The binder covers a patch of β-strands and flanking loops on the target, a tail fibers protein (possibly just one domain of it). It is a helical minibinder of 87 residues that meets this surface mainly through its first two helices.

Target sequence: MKLTTEQKVQLRETLKAVLSNGESQVVFEKADGTIRSMRCTRDRDILPSDFELVKESQVKRKEAVDMLPVYDTESEGWRAFSFDKLISVNGVKAEHLVQLITQ

Starting binder: SDADILEENLETINDTMKKLGISSFEIGMVFEEMIEFEAAGKLDVRNSKIYKDPEKFAEKVAEKLLKAKTNEEKLKIIEEAIKEANQ

Predicted structure:
């Protein structure tokens, strides 16, 4: 799906909030065209870290960030997905999430 | 697309760094910085050394990260490596 700059910003903040609250099931299309479904998280209580992953940018962005890194708890590794290729989060279709965010 | 290239590079970097013993925390730092640099226009994924050989990039960064003692040192290592790769 195609997203405006404002939609990308809002979606990124919503996904960060959802994924910071325990584990989630995320489904997305990979760069090679295959569909990946993974249990993943950005929850600081699950991640082994005292480093803050959220930092205030020192440089203003010219374009909205369109990817989000997540920790896949089953494979024990990091992955990133593009918002344009997101399919669902916890069974909620990506298009529906965008509609809810942009009311 | 640029996002597809970055996604594939990041997956290779994760796999390589895990094999070299880099912690999941440090790999997460690399992911965040690469995504942020690309979005800010500070990393051109199509013309970077990372695109040409993401495994070599990961190996070079991993060697430096294993010697670092603080998270501040680790962040500087990552930032400098991305800048160098974008030449």
């Amino acid at each position: 799906m195609k997203l405006t700059t404002e939609q990308k910003v809002q979606l990124r903040e919503t996904l960060k909030a959802v994924l910071s609250n325990g584990e989630s099931q995320v489904v997305f299309e990979k760069a090679d065209g295959t569909i990946r479904s993974m249990r993943c998280t950005r929850d600081r209580d699950i991640l082994p870290s005292d480093f803050e992953l959220v930092k205030e940018s020192q440089v203003k962005r010219k374009e909205a960030v369109d990817m989000l890194p997540v920790y896949d708890t089953e494979s024990e590794g990091w992955r990133a997905f593009s918002f344009d290729k997101l399919i669902s989060v916890n069974g909620v279709k990506a298009e529906h999430l965008v509609q809810l965010i942009t009311q | 697309s640029d996002a597809d290239i970055l996604e594939e590079n990041l997956e290779t970097i994760n796999d390589t760094m895990k094999k070299l013993g880099i912690s999941s925390f440090e790999i997460g730092m690399v992911f965040e910085e690469m995504i942020e640099f690309e979005a800010a226009g500070k990393l051109d994924v199509r013309n970077s050394k990372i695109y040409k050989d993401p495994e070599k990039f990961a190996e070079k960064v991993a060697e430096k990260l294993l010697k670092a003692k603080t998270n501040e040192e680790k962040l500087k290592i990552i930032e400098e490596a991305i800048k160098e790769a974008n030449q």

Every structure and binding outcome here is computed, and none has been measured. Each step mutates the running best, which at first is the starting binder.

## Step 1: K18L and E79K

Binder K18, in helix 1, hydrogen-bonds to the backbone of target S75 and E76, while E79 in helix 4 has no steady contact. The variant is predicted to perform worse than the running best and is dropped. Leucine only grazes target E76 and G77. Losing the hydrogen bonds is the likely cost, though E79K is not tested separately.

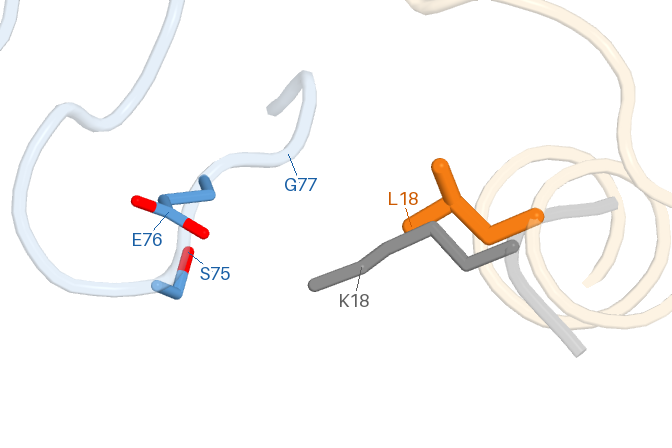
K18L beside target S75, E76 and G77, with the old side chain gray, the new one orange and target residues blue. Here and below, any dashes link polar atoms that lie close in one sampled model; the discussion ignores those that don't recur across predictions.

## Step 2: F25V and E33Q

In helix 2, F25 rests against target F51, and E33 has no lasting partner. The variant probably binds more strongly, by the prediction, so both mutations carry forward. V25 brushes target S49 and D50, Q33 brushes target K55, and binder E32 gains contact with target V54. The helix may sit more comfortably, but either mutation could be responsible.

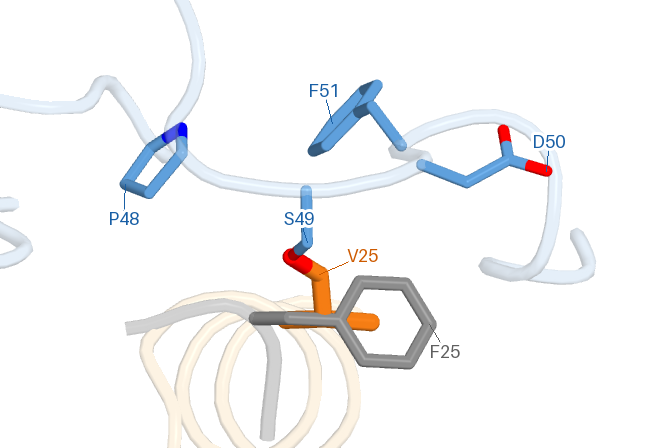
F25V with target P48, S49, D50 and F51.

## Step 3: V25R

Binder V25 lies just within reach of target S49 and D50. The prediction places V25R about level with the running best, so valine stays. Arginine leans on target F51 and forms a salt bridge with target E52. Perhaps the cost of desolvating and ordering its long side chain cancels those gains.

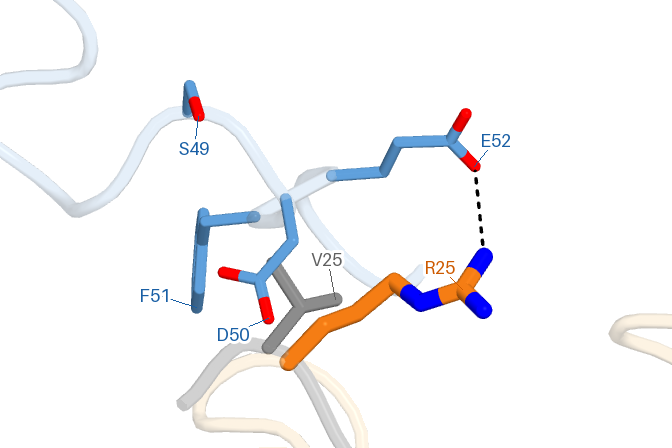
V25R with target S49, D50, F51 and E52.

## Step 4: I35L

I35, in helix 2, sits against M67 and P69 on the target's strands. According to the structural model, I35L decreases binding, and isoleucine is retained. Leucine reaches the same partners, but binder E32 loses contact with target P69. This hydrophobic patch seems sensitive to where the side chain branches.

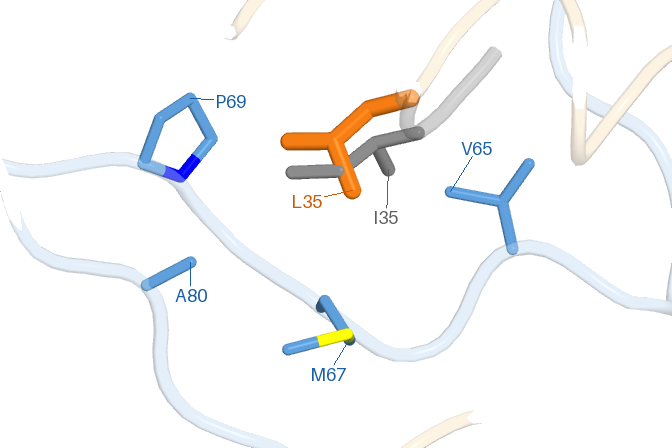
I35L with target V65, M67, P69 and A80.

## Step 5: V25F and A40E

Both old residues make light contacts from helix 2, V25 with target S49 and D50, and A40 with target R61 and K62. Predicted binding goes down, so neither mutation is kept. F25 lies against target D50 and F51, and E40 hydrogen-bonds to target S57, but binder M29 loses target V54. That fits step 2 in suggesting phenylalanine is unhelpful here, although neither step isolates it.

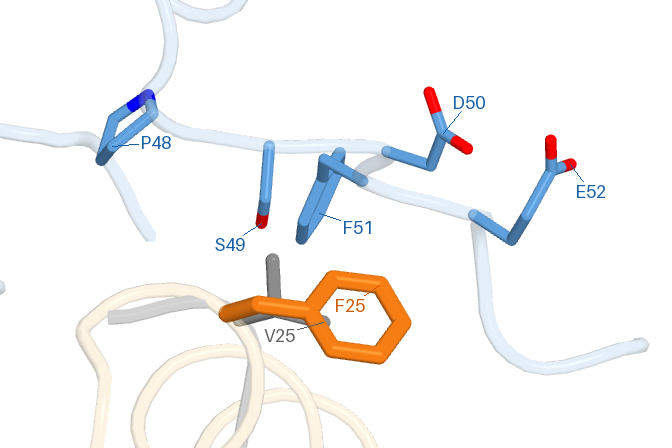
V25F with target residues P48 through E52.

## Step 6: F31Y and I35M

F31, in helix 2, nestles among target P69, W78, R79 and A80, while I35 covers target M67 and P69. The modelled variant performs far worse than the running best and is discarded. Tyrosine adds a hydrogen bond to the backbone of target W78 but loses A80, and methionine keeps isoleucine's partners. Burying a hydroxyl, ordering a flexible methionine, or both could be costly.

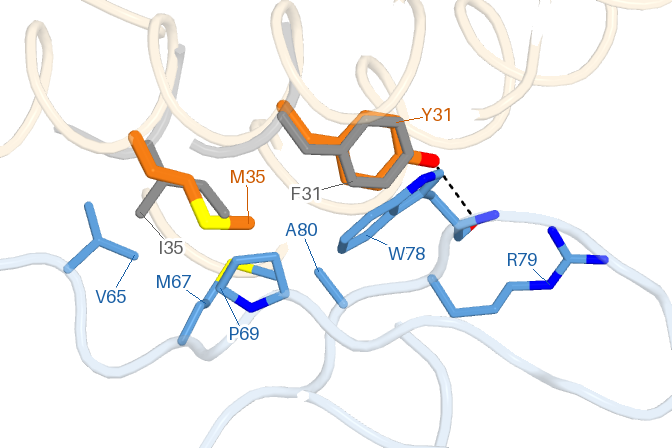
F31Y and I35M with target V65, M67, P69, W78, R79 and A80.

## Step 7: L10V and A39W

L10, in helix 1, skims target A80. A39, in helix 2, touches target V65 and makes backbone-to-backbone hydrogen bonds with target K62 and E63. The variant is expected to bind much less strongly and is dropped. It cannot be placed reliably on the target. Tryptophan plausibly crowds the closely held loop, though valine, a poorer helix former than leucine, may contribute.

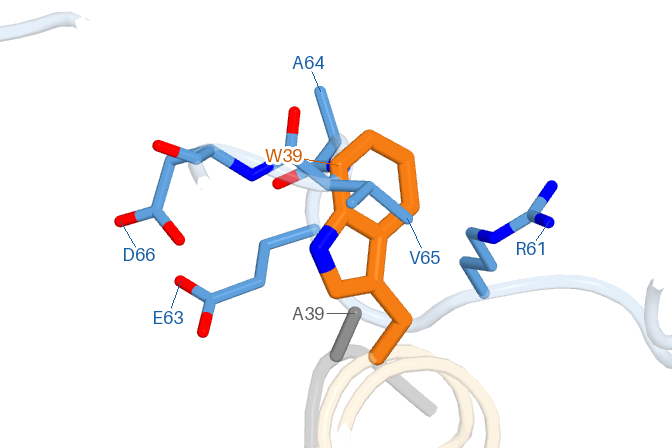
A39W laid onto the earlier design's pose, with target R61, E63, A64, V65 and D66.

## Step 8: E7D

E7, in helix 1, lies along target K30 and A31, hydrogen-bonds to the latter's backbone and forms a salt bridge with target K85. The computation puts E7D far below the running best, so glutamate stays. No dependable binding arrangement emerges. Aspartate keeps the charge but is one methylene shorter, which suggests that reach is essential.

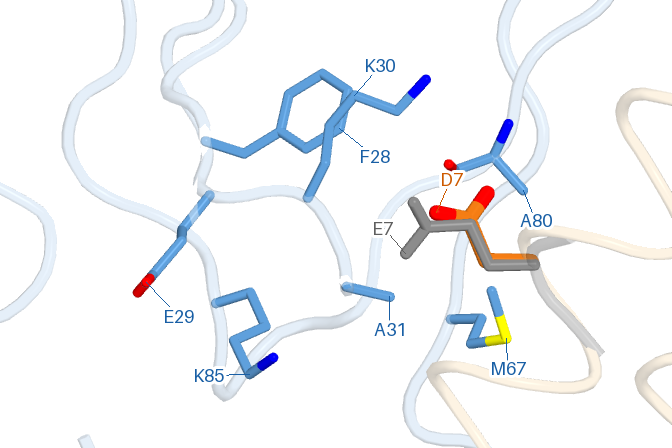
E7D with nearby target residues, including K30, A31 and K85.

## Step 9: E38R

E38, in helix 2, holds its negative charge near the target's acidic E63 and D66. In the structural model, E38R increases binding, and it joins the running best. Arginine forms a salt bridge with target D66, while binder E11 gains one with target R79. Turning repulsion into attraction is the simplest explanation.

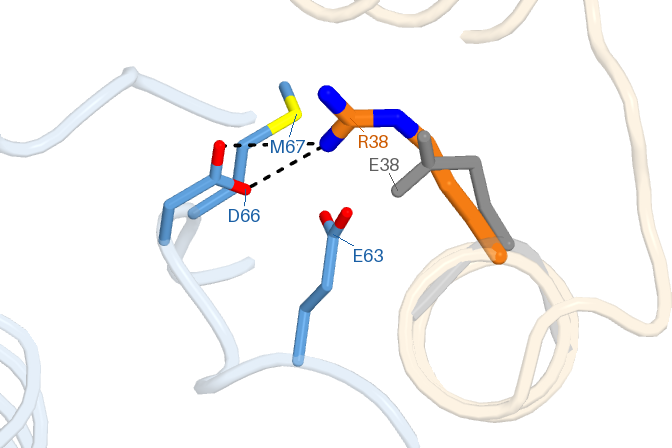
E38R with target E63, D66 and M67.

## Step 10: A39Q

Binder A39 touches target V65 while its backbone pairs with target K62 and E63. With A39Q, computed binding falls sharply, so alanine remains. Glutamine still meets target V65, but the backbone hydrogen bonds are gone. As step 7 hints, a small side chain probably lets the target loop come close.

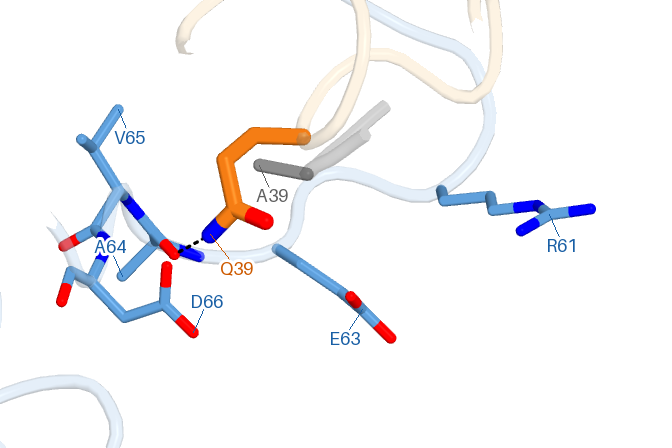
A39Q with target R61, E63, A64, V65 and D66.

## Step 11: L10V and F31W

Binder L10 grazes target A80, and binder F31 fits against target P69, W78, R79 and A80. The variant is predicted to perform far worse than the running best and is set aside. Its position on the target is uncertain. Tryptophan may be too large for the site, but L10V, also present in step 7, could share the blame.

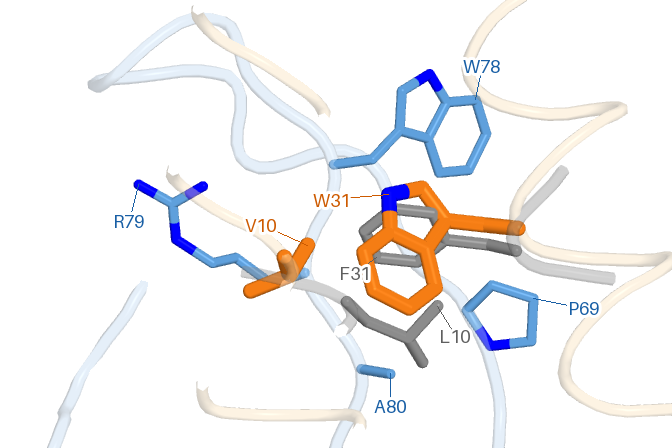
F31W and L10V with target P69, W78, R79 and A80.

## Step 12: N14E and G28S

N14, in helix 1, contacts target G77 and W78 and hydrogen-bonds to the latter's backbone. G28, in helix 2, just reaches the same tryptophan. The variant is expected to bind much more weakly and is not kept. E14 preserves asparagine's contacts and S28 presses against target W78, but the binder shifts, and its E7 loses target K30 and A31. Added bulk at either position may push helix 1 out of place.

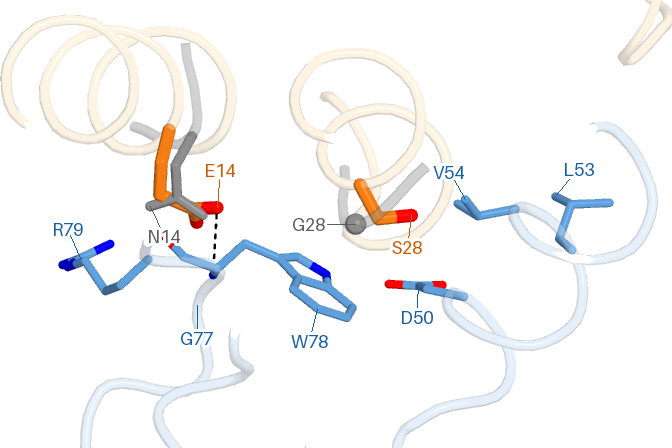
N14E and G28S with target D50, L53, V54, G77, W78 and R79.

## Step 13: N14F and F31L

Binder N14 bonds to the backbone of target W78, which binder F31 also touches, along with target P69, R79 and A80. Modelling places the pair far below the running best, which stands. There is no trustworthy complex to inspect. Phenylalanine cannot make asparagine's side-chain hydrogen bond, and leucine lacks a flat ring, so either change could hurt.

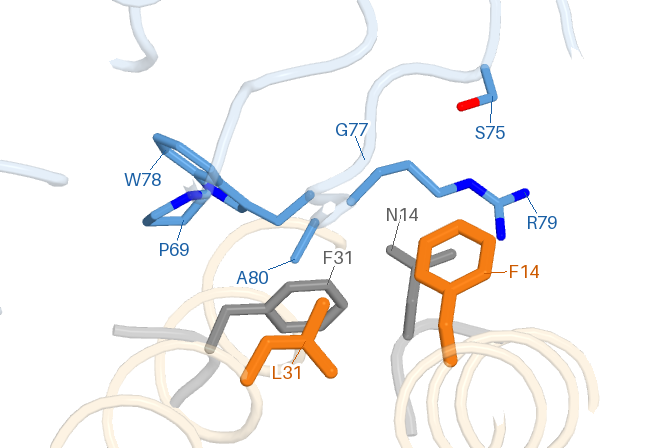
N14F and F31L with target P69, S75, G77, W78, R79 and A80.

## Step 14: K74H and L75Q

Neither K74 nor L75, both in helix 4, touches the target consistently. According to the model, the pair leaves binding essentially unaffected, and it is not adopted. H74 still has no partner, while Q75 picks up target V54. These positions appear peripheral.

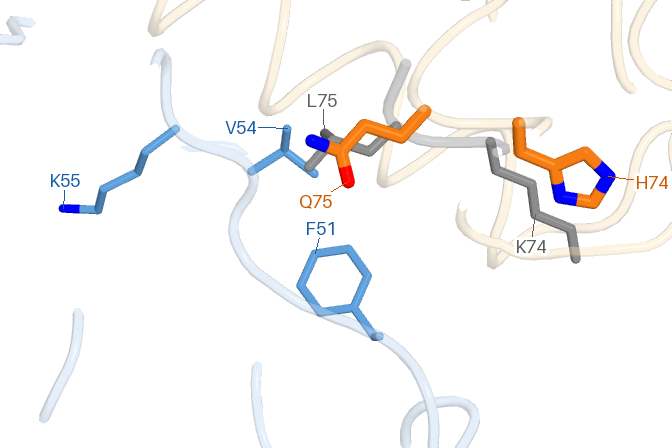
K74H and L75Q with target F51, V54 and K55.

## Step 15: R38Q

Binder R38 forms a salt bridge with target D66. With R38Q, predicted binding drops steeply, so arginine stays. Glutamine only brushes target E63, and the bridge from binder E11 to target R79 also disappears. Together with step 9, this suggests that the positive charge itself helps, beyond relieving repulsion.

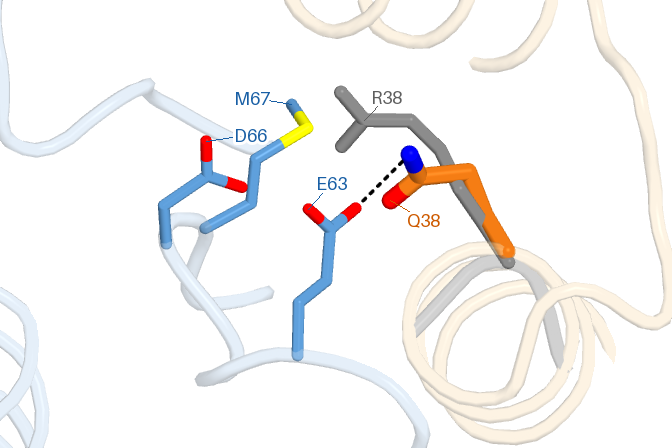
R38Q with target E63, D66 and M67.

## Step 16: N14Y and N71I

Binder N14 sits against target G77 and W78 and bonds to the latter's backbone, while N71 in helix 4 has no steady contact. The computed variant performs far worse than the running best and is dropped. Tyrosine bonds to the backbone of target E76 instead, I71 meets target L53, and binder K18 loses its bonds to target S75 and E76. The large ring probably disrupts this polar network, though N71I cannot be excluded.

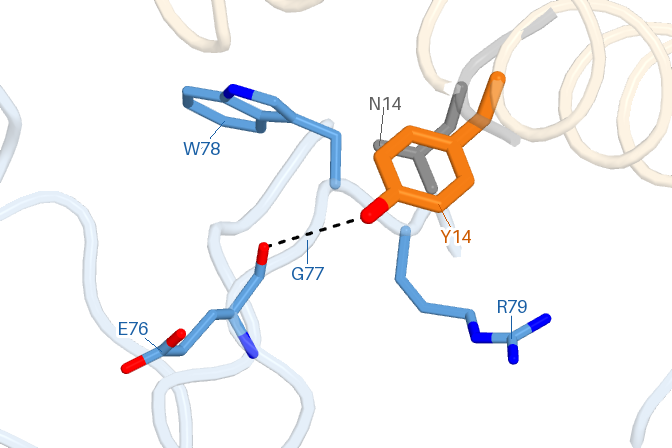
N14Y with target E76, G77, W78 and R79.

## Step 17: D4Y and N14W

D4, in helix 1, touches target A31 and pairs with target K85, while binder N14 holds target G77 and W78. The variant is predicted to bind far less strongly and is discarded. No convincing bound position is found. Each mutation replaces a small polar residue with a bulky aromatic, plausibly costing a salt bridge and a hydrogen bond.

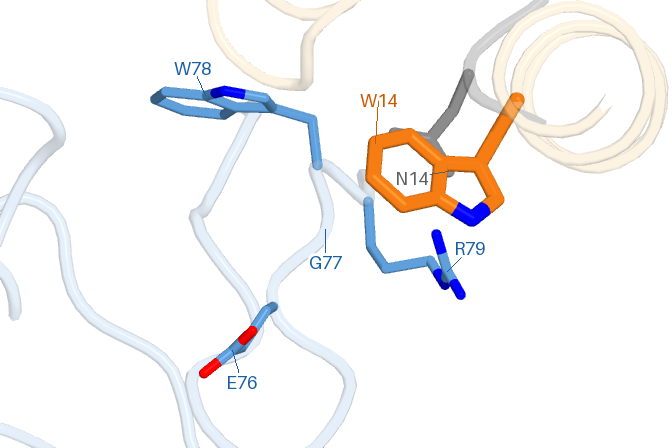
N14W with target E76, G77, W78 and R79.

## Step 18: I5E and S24A

I5, in helix 1, has no lasting target contact. S24, in helix 2, touches target Y71 and hydrogen-bonds through its backbone to target W78. The prediction puts this variant above the running best, and both mutations are kept. Alanine retains those contacts and adds target P48, so a methyl group may suit this nonpolar spot. E5 makes no steady contact, but its contribution cannot be separated out.

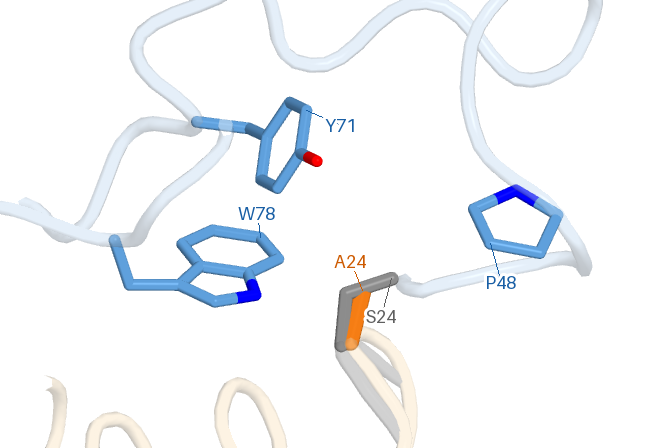
S24A with target P48, Y71 and W78.

## What the predictions favor

The overall best carries I5E, S24A, F25V, E33Q and E38R. It is predicted to bind far better than the starting binder, with a confidently modelled interface.

Final binder: SDADELEENLETINDTMKKLGISAVEIGMVFEQMIEFRAAGKLDVRNSKIYKDPEKFAEKVAEKLLKAKTNEEKLKIIEEAIKEANQ

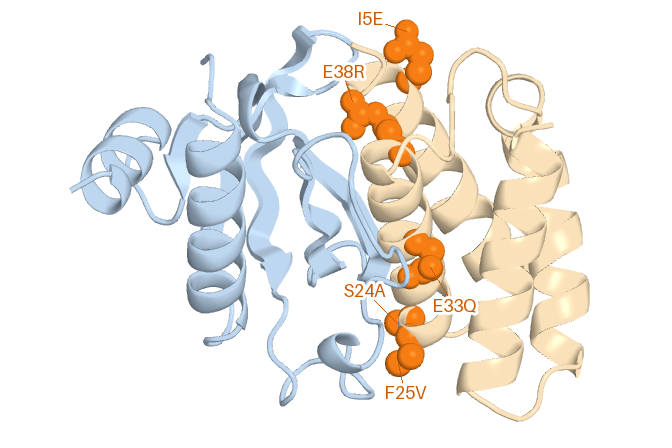
The final complex, with the target pale blue, the binder pale orange and side chains that differ from the start as orange spheres.

The predictions favor a closely fitted hydrophobic center, with binder F31 and I35 over target M67, P69 and W78. Around it they favor polar side chains of suitable length: binder E7 reaching target A31 and K85, and probably binder N14 and K18 bonding to the target backbone at W78, S75 and E76. Facing the target's acidic loop, binder position 38 does best with a positive charge and position 39 with a small side chain. Alanine at binder position 24 and valine at 25 also appear suitable, though each arrives with a second mutation and arginine does about as well at 25.

They argue against shortening binder E7, reshaping I35, enlarging A39 or neutralizing R38. Every variant that replaces binder N14 or F31 also fares far worse, although always alongside another mutation. Preserving these existing fits looks more useful than adding contacts at the rim.